Q: A lone methionine sits in a loop of the target site, just after a threonine, a glycine and a proline. The target is a peptidoglycan-binding domain-containing protein from Streptomyces, possibly just one domain of it, and the binder is a nanobody.

The target sequence is: MSGPAAPAAAPSSASSTSASATGSTPQATSWRTSDTLRSGDSGPEVTELQQRLAEASLYTGPMDGTYSESVEDAVRAFQRDRHVRGDPRGAYGPNTRRALESETQEP

The starting nanobody is: QVQLQESGGGLVQAGGSLRLSCAASGSIFRIILTGWYRQAPGKQRELLASILSNGNTWYADSVKDRFTISRDNAKNTVYLQINSLKPEDTAVYYCNSFIRSSSGRLQLYWGQGTQVTVSS

Predicted structure:
Amino acid sequence: MSGPAAPAAAPSSASSTSASATGSTPQATSWRTSDTLRSGDSGPEVTELQQRLAEASLYTGPMDGTYSESVEDAVRAFQRDRHVRGDPRGAYGPNTRRALESETQEP
Amino acid sequence: QVQLQESGGGLVQAGGSLRLSCAASGSIFRIILTGWYRQAPGKQRELLASILSNGNTWYADSVKDRFTISRDNAKNTVYLQINSLKPEDTAVYYCNSFIRSSSGRLQLYWGQGTQVTVSS
């Protein structure tokens, strides 16, 4: 499947153009996926990540549900310090999630 | 059950100092992270400083070297010392804390805010 960056799909500008609704296509998609969270994502799963990173003493930023550069830096530090393998650096994949969840309490 | 209350705001002359307090009360197991924010009229709320349960701190560049965050665990209180105040620091100051209650519930709490007004 082609990447989500493809759709100028983004969607706006014609009297009948269905897809080009401005701001109707979020540029970051998140929430409930079982996949990797990464920079630009947002939603309640990112909020939980921020909470767990704060509990692990790696994140000092706001709990706003936005995967910011600060979140990415904290994930990268966690992966380095715990020798997590198999996920992209700075991205919260299944291996990083498993490791972080094992040392933090469910929010 | 769990509440945060800010205090310590007021009117102060430029160049002066204030110490703001963020006191947490209720059934608290652990305060994970406390942040101090401010919001001037017509502006977005901005994070100024934060402190983790282990004592590690963070400061925004705009206030680095003028503001100091600290905590008193015996009182469940986090302080923000704000020095060398300028009229541009006039805002409502808020704290929030990410707190695990004694029942195990983990939640973000906000205080109601305290006004800081810096006169020239």

How do the two meet?

A: The nanobody faces the target's loop from Ser57 to Met63, the helix bearing Gln51, Ala54 and Glu55, and the tail from Gln105 to Pro107. Numbering is sequential along each chain, with no antibody scheme. Every structure and binding outcome here comes from computation, and nothing is measured.

Q: Each round edits the template, meaning the best nanobody so far. What does F98Q in CDR3 do?

A: It is predicted to bind far more weakly. Phe98 rests against the target's Gln51 and Met63, whereas the glutamine variant has no reliable pose. A polar amide probably cannot replace that hydrophobic surface.

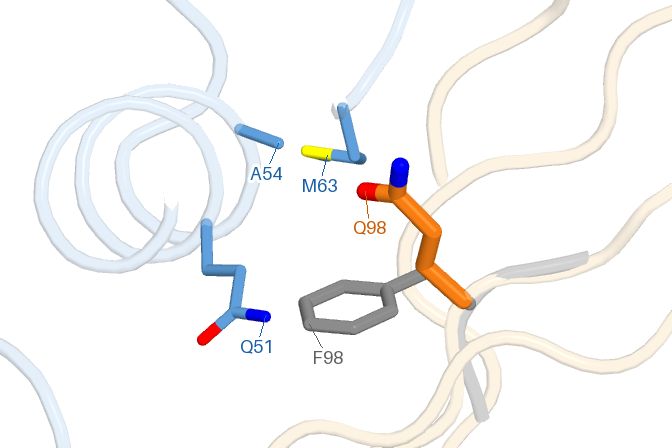
F98Q is overlaid on the earlier pose, with the old side chain gray, the new one orange, and target Gln51, Ala54 and Met63 blue. Only one of the repeated predictions is pictured each time, with dashes for its possible hydrogen bonds; a bond that most other predictions lack is treated as absent in the text.

Q: What about N54G in CDR2?

A: Predicted binding is worse. Asn54 hydrogen-bonds to the target's Ser57, and with glycine the complex cannot be placed confidently. Losing that bond or loosening the loop could be responsible.

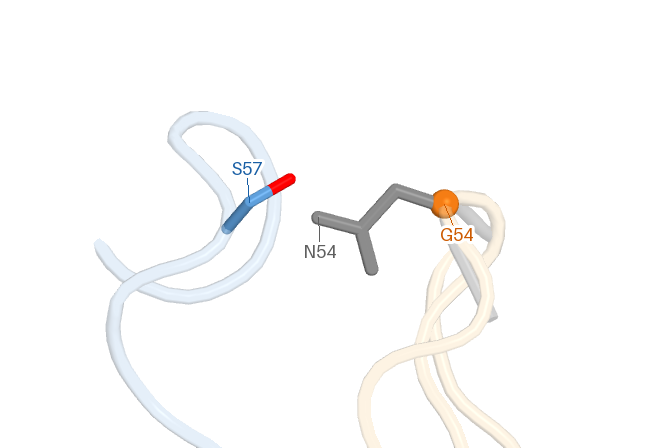
N54G is overlaid on the earlier pose beside target Ser57.

Q: How does L33Y in CDR1 fare?

A: It is predicted to bind about as well, so the template stays. Leu33 touches only the target's Thr60; tyrosine also reaches Met63 and hydrogen-bonds to the Gly61 backbone. The binder's Leu47 gains Pro62 while its Ser50 loses packing against Thr60, but the added contacts bring no clear benefit.

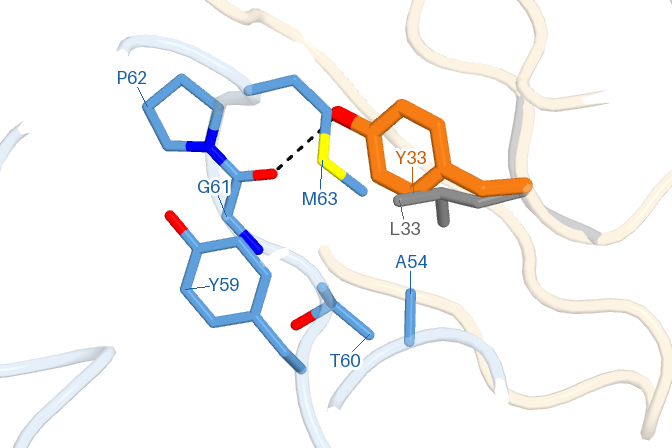
L33Y is shown with target Ala54 and the loop from Tyr59 to Met63.

Q: And W58Y in CDR2?

A: This variant is predicted to bind better and becomes the template. Both rings lie against the target's Thr60. The binder's Ser50 loses its packing there and its Arg100 loses a hydrogen bond to Gln105, so the contacts do not explain the gain.

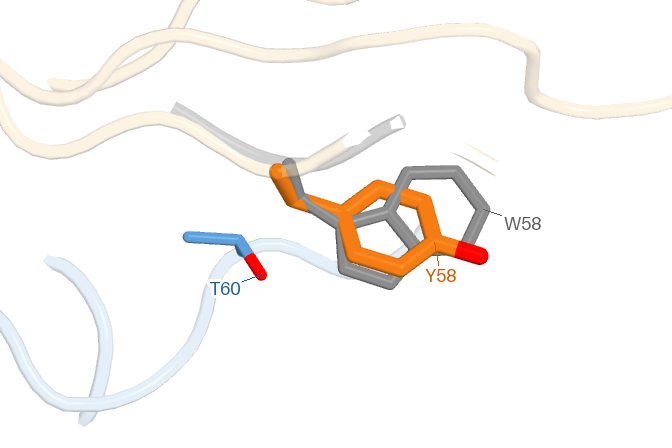
W58Y is shown beside target Thr60.

Q: What comes of N56R, in the same loop?

A: Tighter binding is predicted, and the edit is kept. Asn56 has no steady partner, but arginine is long enough to lie against the target's Thr60, which probably helps. The binder's Arg100 also recovers its hydrogen bond to Gln105.

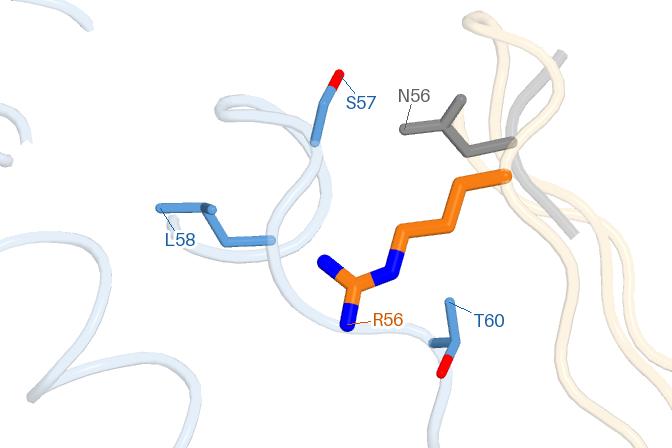
N56R is shown with target Ser57, Leu58 and Thr60.

Q: What happens with I32L in CDR1?

A: It is predicted to bind worse. Ile32 sits against the target's Ala54, while leucine meets Glu55 instead, and the binder's Arg56 comes off Thr60. The two side chains are the same size, so isoleucine's branching near the backbone may fit the helix better.

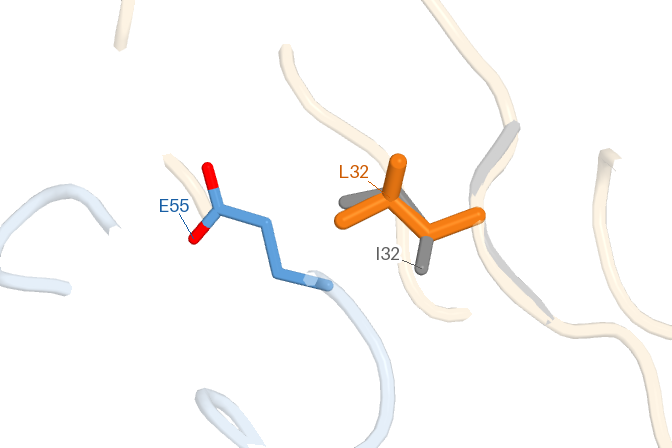
I32L is shown beside target Glu55.

Q: And S50T in CDR2?

A: The prediction is for much weaker binding. Ser50 hydrogen-bonds to the backbone of the target's Thr60, and the threonine variant yields no trustworthy pose. The hydroxyl is still there, so the extra methyl group may crowd a tight spot.

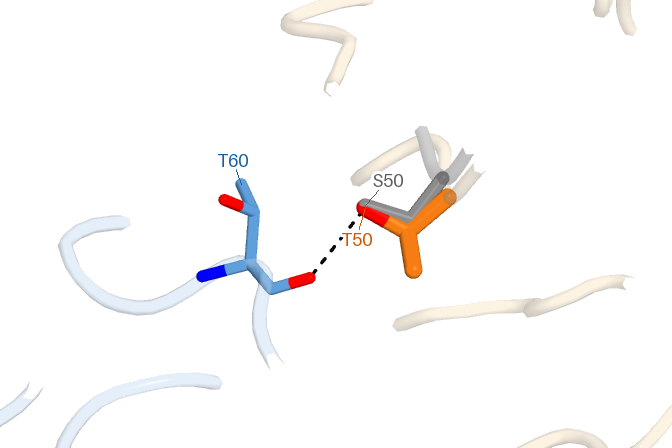
S50T is shown beside target Thr60.

Q: What does L108Q do in CDR3?

A: It is predicted to bind far worse. Leucine and glutamine both only graze the target's Met63, so the contacts say little. A nonpolar side chain may be needed near the methionine, or to support CDR3 itself.

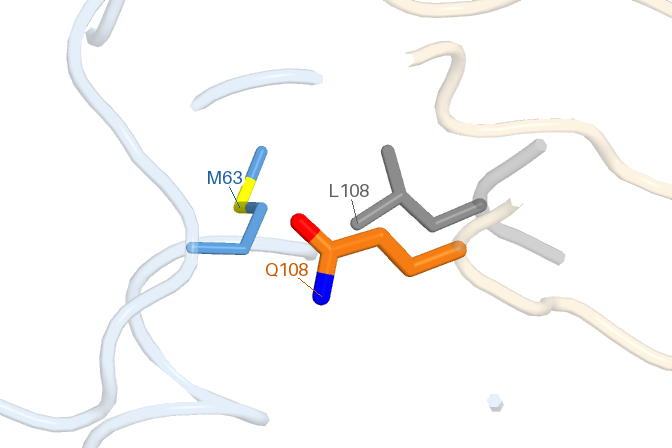
L108Q is shown beside target Met63.

Q: Back in CDR1, how does L33Q compare?

A: Weaker binding is predicted. Glutamine trades leucine's contact with the target's Thr60 for hydrogen bonds to the backbone of Tyr59 and Gly61. The binder's Tyr37 gains Pro62 and its Arg56 bonds to the Ser57 backbone, while its Leu52 gains Tyr59 but loses Ala54. The new bonds apparently do not make up for the lost nonpolar packing.

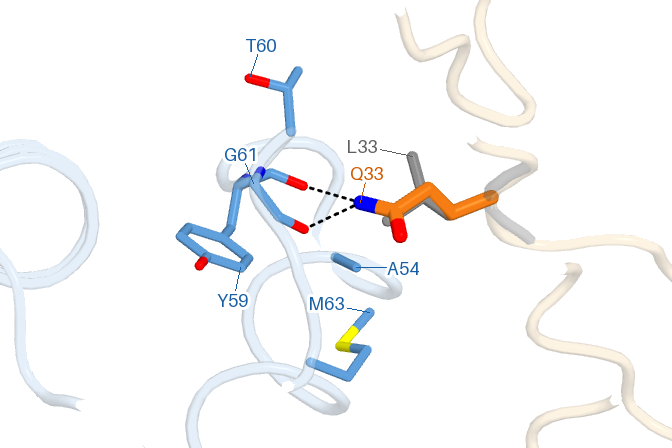
L33Q is shown with target Ala54, Tyr59, Thr60, Gly61 and Met63.

Q: What about L33Y on the current template, which carries Tyr58 and Arg56?

A: Here it is predicted to bind more tightly, and it is carried forward. Tyrosine keeps leucine's contact with the target's Thr60, adds Ala54 and Met63, and hydrogen-bonds to the Gly61 backbone. In the binder's framework, Tyr37 and Leu47 meet Pro62, and Tyr37 bonds to the Met63 backbone, though Arg100 loses packing against Gln105. The same edit made no difference earlier, so its value seems to depend on one or both CDR2 edits.

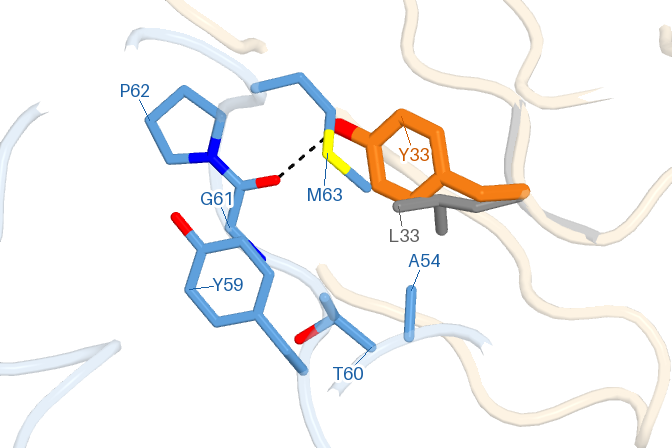
L33Y on this template is shown with target Ala54 and Tyr59 through Met63.

Q: What if Y58W restores the tryptophan?

A: That is predicted to bind much more weakly. Either ring touches the target's Thr60, so the contacts again offer no explanation. Both comparisons favor tyrosine, perhaps because its smaller ring fits more easily.

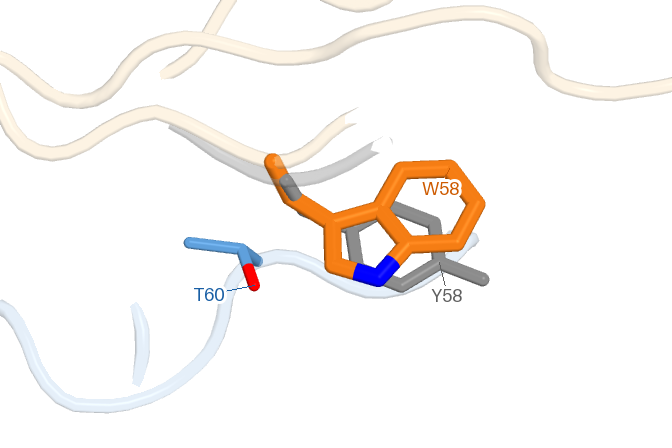
Y58W is shown beside target Thr60.

Q: How does L52F in CDR2 turn out?

A: Far worse binding is predicted. Leu52 nestles among the target's Ala54, Ser57 and Thr60. With phenylalanine the nanobody takes a different pose, and the ring meets Gln51, Ala54 and Met63. It is probably too bulky for the space leucine fills.

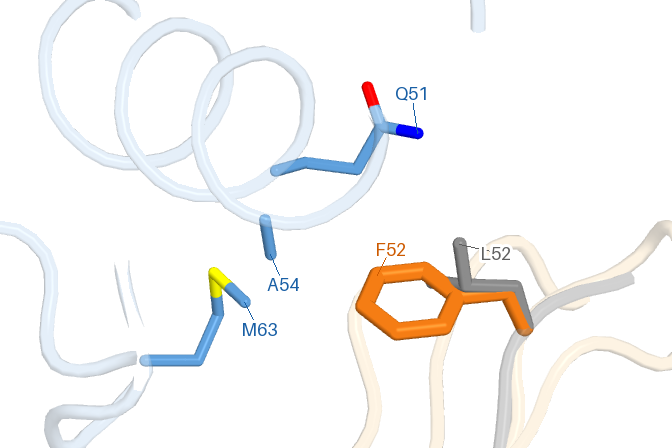
L52F is shown in the new pose with target Gln51, Ala54 and Met63.

Q: And N96Y, at the base of CDR3?

A: This one is predicted to bind far more weakly. Asn96 only brushes the target's Met63, and tyrosine makes firm contact with it. The binder's Tyr33 gains packing against Gly61, but its Leu108 loses Met63 and its Tyr37 loses both Pro62 and the backbone bond. The new ring seems to displace useful neighbors.

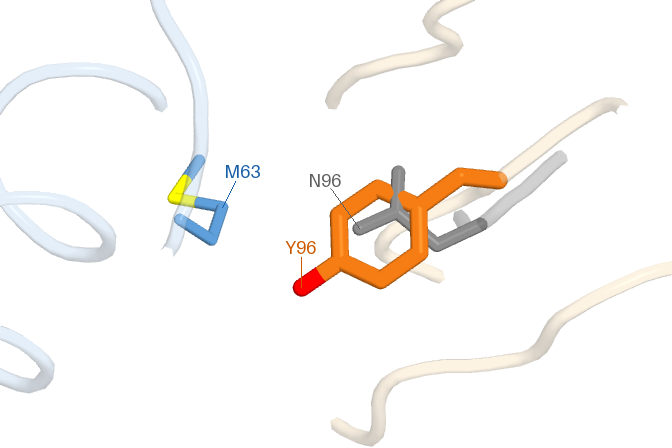
N96Y is shown beside target Met63.

Q: What follows from I32G in CDR1?

A: Predicted binding is much worse. In this template Ile32 leans on the target's Glu55; glycine holds no steady contact, and the pose shifts. The binder's Tyr33 loses Ala54, Thr60 and its Gly61 bond, and new contacts with Glu48, Gln51 and Ser57 do not compensate. Isoleucine probably helps hold CDR1 in position.

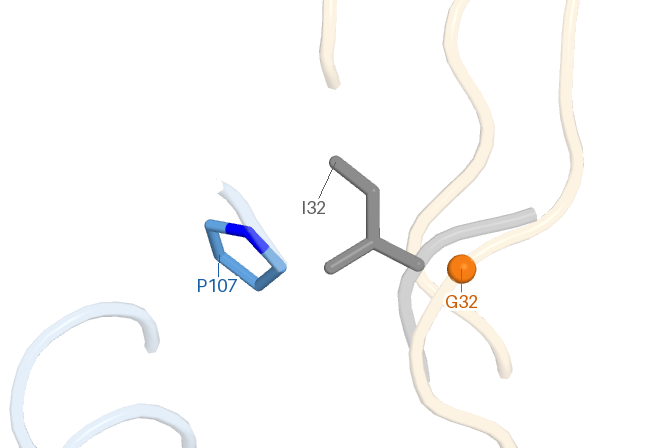
I32G is shown in the shifted pose with target Pro107.

Q: What about Y33F, which removes one hydroxyl?

A: It is predicted to bind far worse. Phenylalanine still touches the target's Thr60, Gly61 and Met63, but loses Ala54 and the bond to the Gly61 backbone. The binder's Tyr37 also lets go of Pro62 and Met63. Taken with the glutamine result, this suggests the position benefits from a ring and a hydrogen bond together.

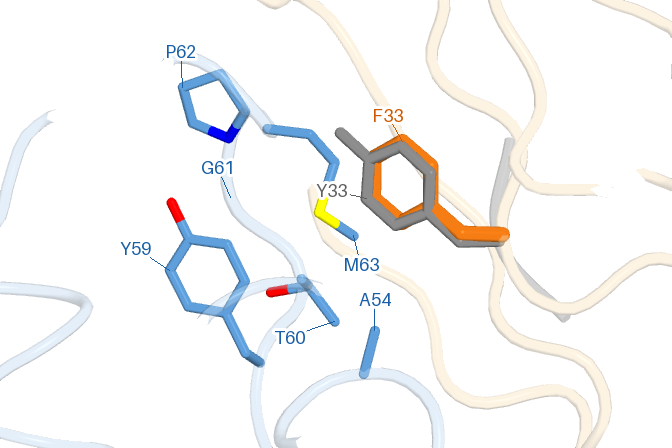
Y33F is shown with target Ala54 and Tyr59 through Met63.

Q: How does L108A in CDR3 do?

A: Much weaker binding is predicted. Leu108 now sits against the target's Met63, while alanine only skims Gln51. Packing against Gln105 also passes from the binder's Leu106 to its Arg100. Since glutamine fares poorly here too, both size and hydrophobicity seem to matter.

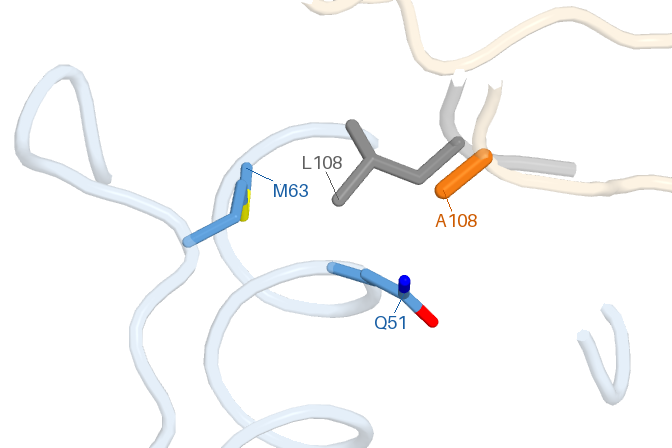
L108A is shown with target Gln51 and Met63.

Q: And F98L in CDR3?

A: It is predicted to bind better and becomes the template. Phe98 here touches the target's Gln51 and Pro107, and leucine keeps only Gln51. The binder's Leu52 gains Tyr59, and its Arg100 replaces Leu106 against Gln105. Unlike glutamine, leucine stays hydrophobic, and its smaller size may let its neighbors settle.

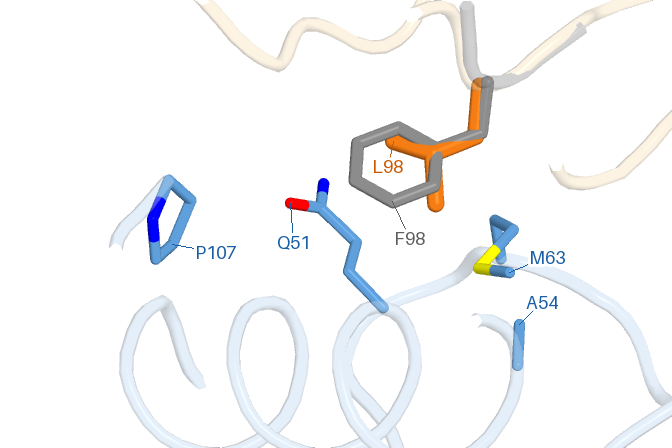
F98L is shown with target Gln51, Ala54, Met63 and Pro107.

Q: Which design is best overall?

A: The one combining L33Y, N56R, W58Y and F98L. It is predicted to bind far more tightly than the starting nanobody, with a confidently modelled interface.

Its sequence is: QVQLQESGGGLVQAGGSLRLSCAASGSIFRIIYTGWYRQAPGKQRELLASILSNGRTYYADSVKDRFTISRDNAKNTVYLQINSLKPEDTAVYYCNSLIRSSSGRLQLYWGQGTQVTVSS

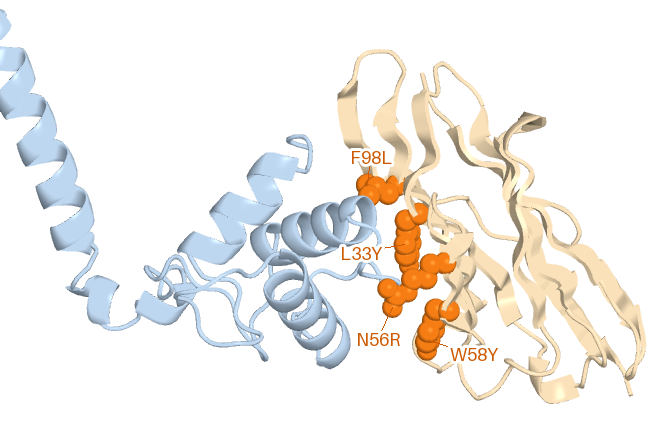
The final complex shows the target in pale blue, the binder in pale orange, and the changed side chains as orange spheres.

Q: So what does this target want from a binder?

A: The predictions favor a close fit around the target's loop, with hydrogen bonds to its backbone. The binder's Arg56 bonds to Ser57, Ser50 to Thr60, Tyr33 to Gly61 and Tyr37 to Met63. Its Tyr33, Leu52, Arg56 and Tyr58 surround Thr60, while Tyr37 and Leu47 cover Pro62.

Toward the target's helix and Met63, they favor medium-sized hydrophobic side chains: the binder's Ile32 against Ala54 and Glu55, Leu98 against Gln51, and Leu108 against Met63. Its Arg100 forms a salt bridge with Glu55 and its Leu106 touches Pro107, though neither position is tested by an edit.

They disfavor extra bulk at binder positions 50, 52, 58 and 96, glutamine at 33, 98 or 108, and cutting 32, 54 or 108 down to glycine or alanine. Even near matches, such as leucine for Ile32 or phenylalanine for Tyr33, are predicted to weaken binding.